# Substitutions in a minibinder for the DNA polymerase III chi subunit

The target is the chi subunit of bacterial DNA polymerase III.

Target sequence: MYRDTCKSIHSFFRVKAGKQQITLYPHCLMNIYFAETTVAEQRGLLCRWTERFYMEKKRVQIFVDSMAAAQLIDQVLWTYSQSSFIPHVIFSAGTGGKPPGEPVLITPGEFKLAGFETVICDSPADLLFMSKFETAVHFILRDDTERMQQSRVMWQRARDSGFNPVHVQYEKN

Starting binder: MSAAEYLALQARVLHAMSRDASVSDRAFLRQFRFVDRGLRRLRRSQRRAGDPEAARESLRIRENVKEVRERRRARLGPA

This is the structural model for those sequences.
Amino acid sequence: MYRDTCKSIHSFFRVKAGKQQITLYPHCLMNIYFAETTVAEQRGLLCRWTERFYMEKKRVQIFVDSMAAAQLIDQVLWTYSQSSFIPHVIFSAGTGGKPPGEPVLITPGEFKLAGFETVICDSPADLLFMSKFETAVHFILRDDTERMQQSRVMWQRARDSGFNPVHVQYEKN
Amino acid sequence: MSAAEYLALQARVLHAMSRDASVSDRAFLRQFRFVDRGLRRLRRSQRRAGDPEAARESLRIRENVKEVRERRRARLGPA
């Protein structure tokens, strides 16, 4: 079984029986950034990641787990920098209307919109949901023991599933 | 408050107006022209002062301000 290396051509080092080489090639079906922060600093860092992707001309979903979180992030995005302008709105799946055209949408619930390949997760999201995007951002809360443990489990699952988790150290945010 | 900070604030006001059904077309377009012309002048001043990074940011904000107008037009449909 492991002798089946016939897929070594073209960075296509696939193992026919396992197909794990296919997952490695593109070595990162998607990137998941595990960005270290603290409870108090998370929303500020979220804004900086949003701005980075926005400056790269990416359309961004911001996943939230409640409408209250959506409203807070909506407010923080307008006020985190006095000289920035990142058009954004909240969009809920239950509205039935067309998604707004703004480049940044705050979305309660785990759903992917067509045309959005970047998601920033204000709270832990399911790995399968995040994997639908080309790029996801997950926050590691270094001052919250339970959240730290959840992040370690998610990191291991991401590596075991062939995704590309990338650690971003706290001082570089 | 700097001119860049002031115009970014006015762009936020414009975006809020674009989403508010009670705001007339005339009021919206007045604010749009104010912000757009302000950003154009700011960018010109920043280039003249030798600050190309600030000028690029002003250009980016100006393009997004124009997109606010286009998104509003799309929501309202042809007049």
């Amino acid at each position: 079984m492991y002798r089946d290396t016939c897929k070594s051509i073209h960075s296509f080092f696939r193992v026919k029986a396992g197909k794990q080489q296919i997952t490695l090639y593109p070595h990162c079906l998607m990137n998941i950034y595990f960005a270290e922060t603290t409870v108090a600093e998370q929303r500020g860092l979220l804004c900086r990641w949003t701005e980075r992707f926005y400056m790269e001309k990416k359309r961004v979903q911001i996943f939230v787990d409640s409408m209250a979180a959506a409203q807070l992030i909506d407010q923080v995005l307008w006020t985190y920098s006095q000289s920035s302008f990142i058009p954004h709105v909240i969009f809920s799946a239950g509205t039935g209307g067309k998604p707004p055209g703004e480049p940044v949408l705050i979305t309660p619930g785990e759903f992917k919109l067509a045309g959005f390949e970047t998601v920033i997760c204000d709270s832990p999201a399911d790995l399968l949901f995040m994997s639908k995007f080309e790029t996801a951002v997950h926050f590691i809360l270094r001052d919250d023991t339970e959240r730290m443990q959840q992040s370690r489990v998610m990191w291991q699952r991401a590596r075991d599933s062939g995704f590309n988790p990338v650690h971003v150290q706290y001082e570089k945010n | 408050m700097s001119a860049a900070e002031y115009l970014a604030l006015q762009a936020r006001v414009l975006h809020a107006m674009s989403r508010d059904a009670s705001v007339s077309d005339r009021a919206f377009l007045r604010q749009f022209r104010f912000v757009d012309r302000g950003l154009r002048r700011l960018r010109r001043s920043q280039r003249r002062a030798g600050d190309p990074e600030a000028a690029r940011e002003s250009l980016r904000i100006r393009e997004n301000v124009k997109e606010v107008r286009e998104r509003r037009r799309a929501r309202l449909g042809p007049a």

All structures and outcomes are computed rather than measured, with each effect inferred by comparing predicted interfaces.

## 1. R12W+R60V

Under R12W+R60V, predicted affinity for the target goes down sharply. In the starting binder, R12 on helix 1 hydrogen-bonds to the backbone of target W78 and lies against W78 and F85, while R60 on helix 3 touches target M55. The variant cannot be placed reliably on the target. Both substitutions remove a long, positively charged side chain, and either could be responsible.

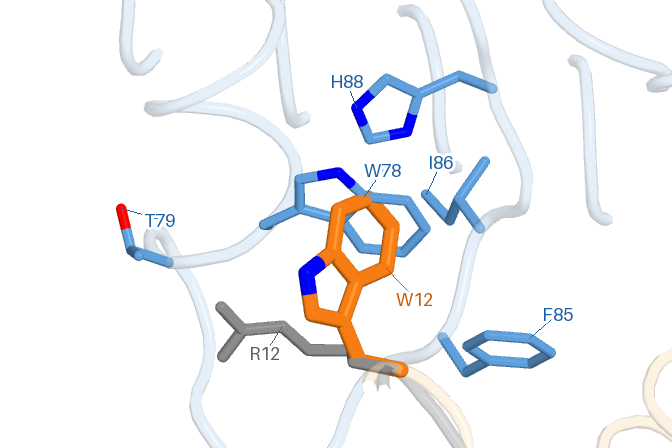
R12W is overlaid on the earlier pose near target W78 and F85, with the old side chain in gray, the new one in orange and target residues in blue. In every panel, a dashed line is a polar contact in that particular model; the description keeps to bonds found in a majority of the models.

## 2. E5D+R12I

Checked in silico, E5D+R12I looks like a major downgrade. Binder E5, on helix 1, rests against target Q82 and S83, and aspartate keeps its charge with a shorter reach. Isoleucine at position 12 is hydrophobic but has no side-chain donor for the backbone of target W78. No dependable binding geometry emerges, and the two effects cannot be separated.

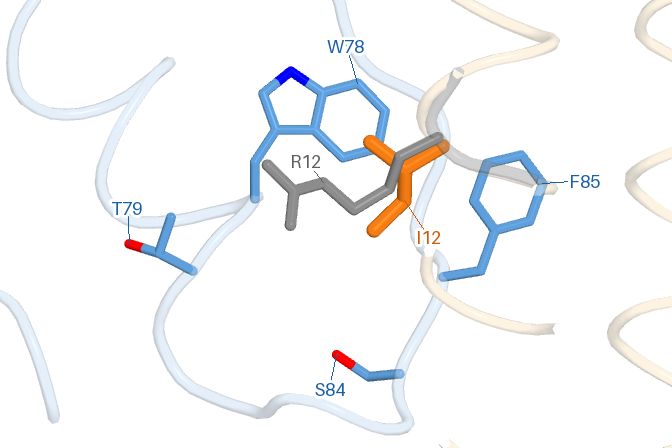
R12I is overlaid on the earlier pose beside target W78, S84 and F85.

## 3. E5A

The E5A variant is expected to bind on par with the running best, which is still the starting design. Alanine keeps the contact with target Q82 and gives up the one with S83. Neither the charge nor the length of the glutamate appears to matter much here. E5 is retained.

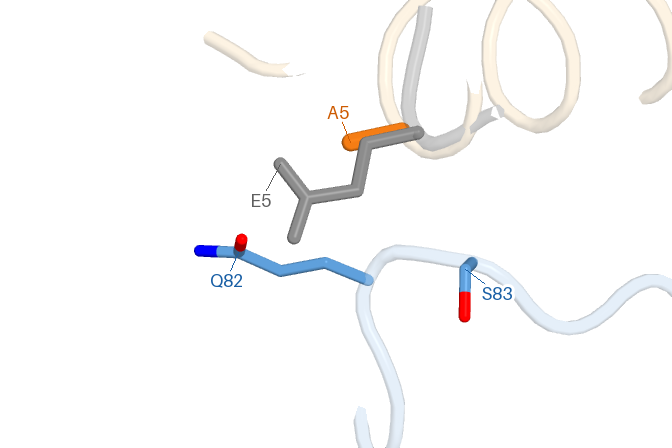
E5A is shown with target Q82 and S83.

## 4. I61V+R71K

Under I61V+R71K, modelled affinity falls steeply. Both residues sit on binder helix 3, where I61 leans on target F85 and R71 lies along G101 and E102. The substitutions are conservative, since valine is one carbon smaller and lysine keeps the charge, yet the complex is no longer predicted with confidence. Close fit may matter at either site or both.

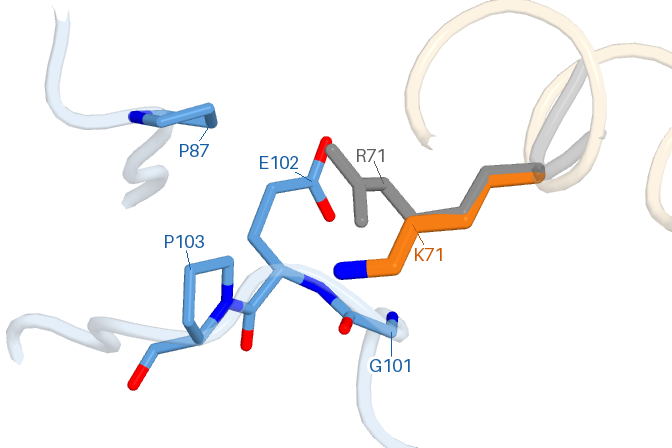
R71K is overlaid on the earlier pose near target G101, E102 and P103.

## 5. R12P

Evaluated computationally, R12P looks like a severe downgrade. This substitution alone is enough to leave the binder without a credible placement. Proline cannot reproduce the arginine's hydrogen bond to the backbone of target W78 or its reach across W78 and F85. It also tends to break helices, so the loss may reflect distortion of helix 1 as well.

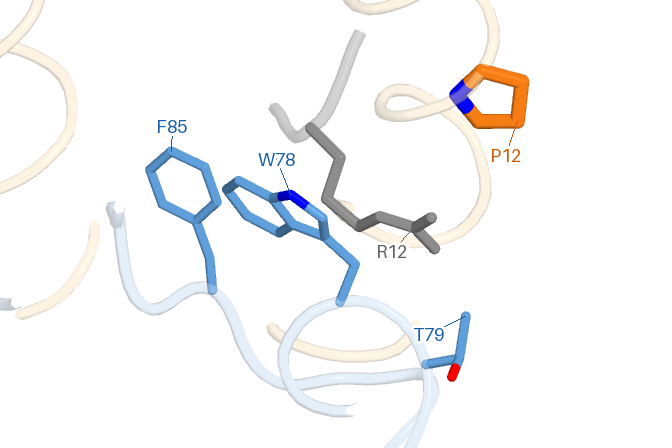
R12P is overlaid on the earlier pose next to target W78, T79 and F85.

## 6. R12Y

The R12Y variant is expected to bind far more weakly than the running best. Tyrosine fits a helix better than proline and could in principle stack with target W78 or F85, but again no trustworthy arrangement results. The likely requirement is arginine's particular combination of a flexible stem that lies against the rings and a charged tip that donates hydrogen bonds to backbone carbonyls.

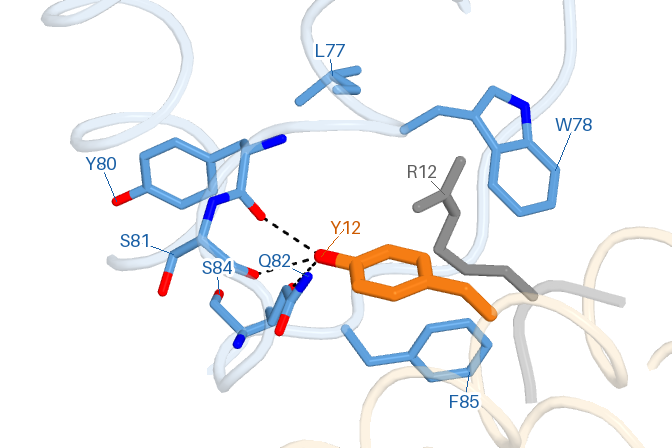
R12Y is shown among target W78, S81, Q82, S84 and F85.

## 7. E57R

Under E57R, predicted affinity goes up. Binder E57, on helix 3, sits close to target E51, bringing like charges together, and arginine turns this pairing into a salt bridge. Nearby, binder R60 gains contact with target Y54 and a hydrogen bond to its backbone. Relief of the repulsion plausibly underlies the gain, and E57R is carried into the running best.

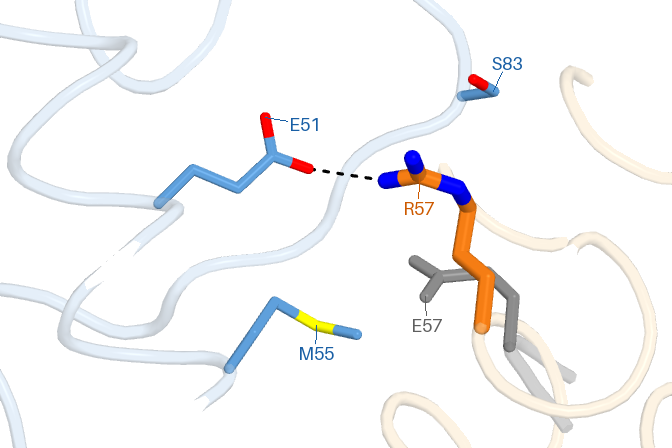
E57R is shown with target E51, M55 and S83.

## 8. S45E+N64A

Tested in silico, S45E+N64A looks like a major upgrade. Position 45, on binder helix 2, has no persistent contact with the target as either serine or glutamate. On helix 3, N64 hydrogen-bonds to target Y54 and touches Y54, F85 and P87. Alanine keeps only the F85 and P87 contacts, while binder H15 now also reaches P87.

A small, helix-favoring residue may let the binder settle more closely over this nonpolar patch. Neither substitution is tested alone, however, so an indirect contribution from S45E remains possible. Both are carried forward.

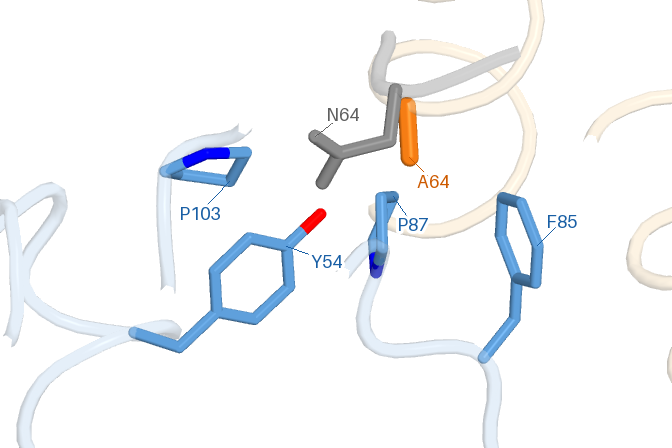
N64A is shown with target Y54, F85 and P87.

## 9. A8E+R60Q

The A8E+R60Q variant is predicted to bind much more weakly than the running best. Binder A8, on helix 1, sits against target S83, where glutamate adds bulk and charge. Binder R60 by now spans target Y54, M55 and K57 and hydrogen-bonds to the Y54 backbone, which the shorter glutamine may not reach. Although it removes a like-charge pairing with K57, the variant finds no reliable placement, and the cause cannot be assigned to one site.

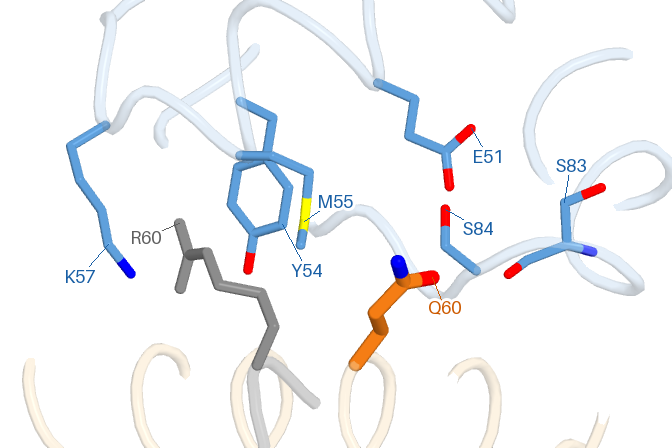
R60Q is shown near target Y54, M55 and K57.

## 10. A8P+R12E

Under A8P+R12E, computed affinity drops heavily. In the running best, binder R12 hydrogen-bonds to the backbone of target W78, S81, Q82 and S84. Glutamate reverses the charge and cannot donate to those carbonyls, while proline at position 8 may bend helix 1 where it meets target S83. Either could explain why the predicted binding geometry becomes uncertain.

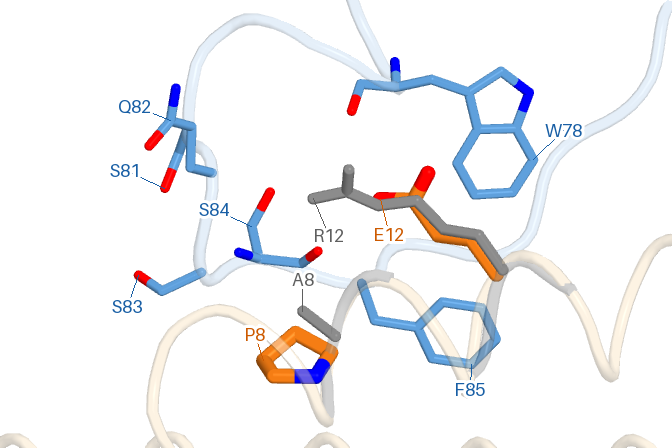
R12E and A8P are overlaid on the earlier pose beside target W78 and the stretch from S81 to F85.

## 11. R57Y

Checked computationally, R57Y looks like a wash. In the current running best, binder R57 no longer holds its salt bridge or any other lasting target contact. Tyrosine hydrogen-bonds to target E51 and touches E51, M55 and S84, but these additions bring no clear predicted benefit. This suggests that the gain in round 7 owes more to removing the glutamate than to forming a particular bond. R57 stays.

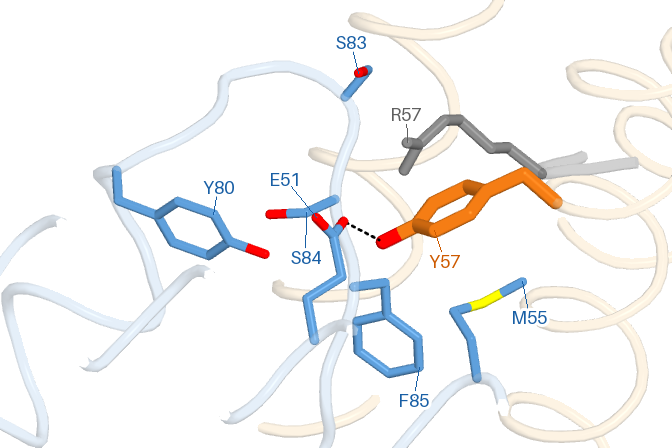
R57Y is shown with target E51, M55 and S84.

## 12. A64F

The A64F variant is predicted to bind far more weakly than the running best. Phenylalanine keeps the contacts with target F85 and P87 and adds W78, but the binder shifts on the target. Binder R19, R57 and R71 pick up contacts with target P100, S83 and the G101 backbone, respectively. Meanwhile, binder E5 leaves target Q82, A8 leaves S83, and R12 loses its hydrogen bond to the S81 backbone.

The ring appears too large for the site, displacing helix 1 from the target loop. A64 is kept.

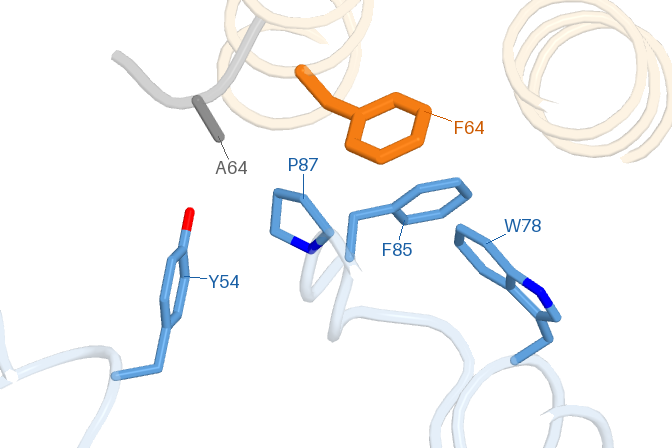
A64F is shown among target Y54, W78, F85 and P87.

## 13. A11T+R60N

Under A11T+R60N, expected affinity goes down by a wide margin. Threonine at binder position 11, on helix 1, still touches target F85 as alanine does. Asparagine at position 60 keeps only target M55, losing Y54 and K57. Binder R12, though unchanged, loses its contact with F85 and its hydrogen bonds to the Q82 and S84 backbone. The branched threonine may crowd its neighbor, or the short asparagine may loosen helix 3, and this pair does not distinguish the two.

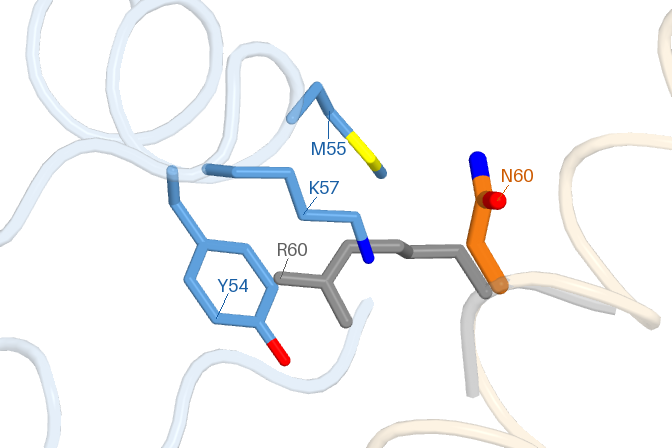
R60N is shown with target Y54, M55 and K57.

## 14. E63V

Assessed in silico, E63V looks like an even trade. Binder E63, on helix 3, forms a salt bridge with target K57, whereas valine makes no sustained contact. Binder R60 also stops resting against target Y54 and K57 and loses its hydrogen bond to the Y54 backbone. These interactions seem dispensable, which cautions against attributing the losses in rounds 9 and 13 to that hydrogen bond. E63 is retained.

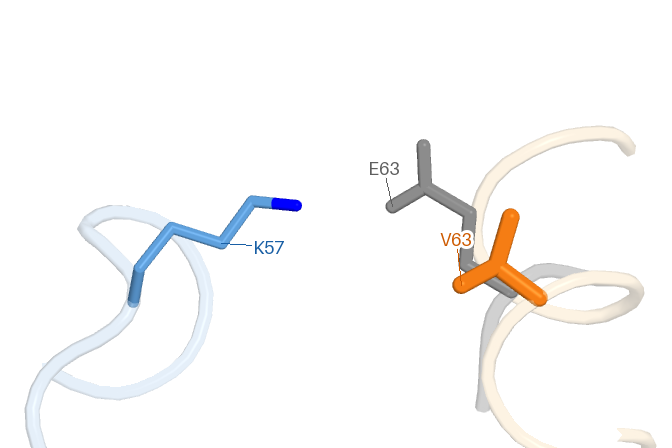
E63V is shown opposite target K57.

## 15. H15L

The H15L variant is predicted to show weaker binding than the running best. Binder H15, on helix 1, lies against target W78, F85 and P87 and hydrogen-bonds to E102. Leucine keeps W78 and F85 but loses the rest. Binder R12 also loses its bond to the Q82 backbone, and R19 no longer touches target V89.

A new contact between binder R56 and target M55, and the separation of binder R60 from the like-charged target K57, evidently do not compensate. Histidine probably suits this site because its ring both fits against nonpolar residues and offers a hydrogen bond.

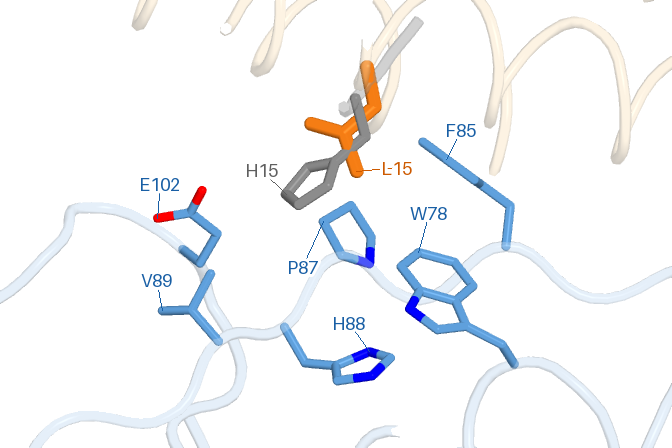
H15L is shown with target W78, F85, P87 and E102.

## 16. E5I+R75S

Under E5I+R75S, predicted affinity holds steady. Isoleucine at binder position 5 keeps target Q82 and drops S83, as alanine does in round 3. Binder R75, on helix 3, only grazes target E102, and serine makes no regular contact. Binder H15 also loses touch with target P87. Both substituted positions appear peripheral, and neither change is adopted.

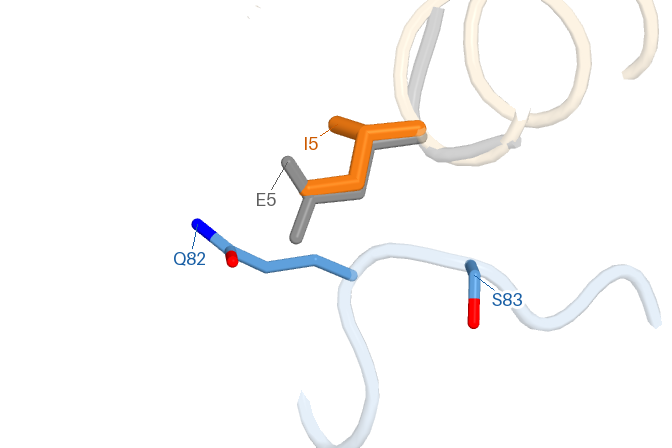
E5I is shown with target Q82 and S83.

## What the predictions favor

The best design overall is the one from round 8, carrying S45E+E57R+N64A. It has a confidently modelled interface and is predicted to bind much more strongly than the starting design.

Final binder: MSAAEYLALQARVLHAMSRDASVSDRAFLRQFRFVDRGLRRLRREQRRAGDPEAARRSLRIREAVKEVRERRRARLGPA

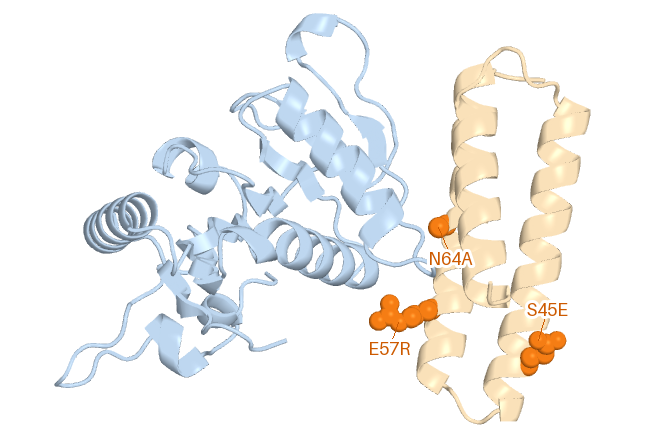
The final complex is shown with the target in pale blue, the binder in pale orange and the side chains that differ from the start as orange spheres.

The predictions favor a binder that encloses target F85 between helices 1 and 3, using A11, R12, H15, I61, A64, V65 and V68. Arginine at position 12 is the clearest requirement, covering target W78 and F85 while bonding to the backbone of W78, S81, Q82 and S84. Every variant that replaces it fares far worse. Position 15 prefers histidine to leucine, probably for its bond to target E102, which also forms a salt bridge with binder R19 and touches R71. Position 64 appears to need a small side chain against target F85 and P87.

Binder A8, A11, R60, I61 and R71 are prudent to keep, although the evidence for each comes only from paired substitutions. Positions 5, 63 and 75 tolerate some change, and position 57 accepts arginine or tyrosine. The predictions argue against a negative charge facing target E51, a bulky ring at position 64, and trading the hydrogen-bonding side chains at positions 12 and 15 for purely hydrophobic ones.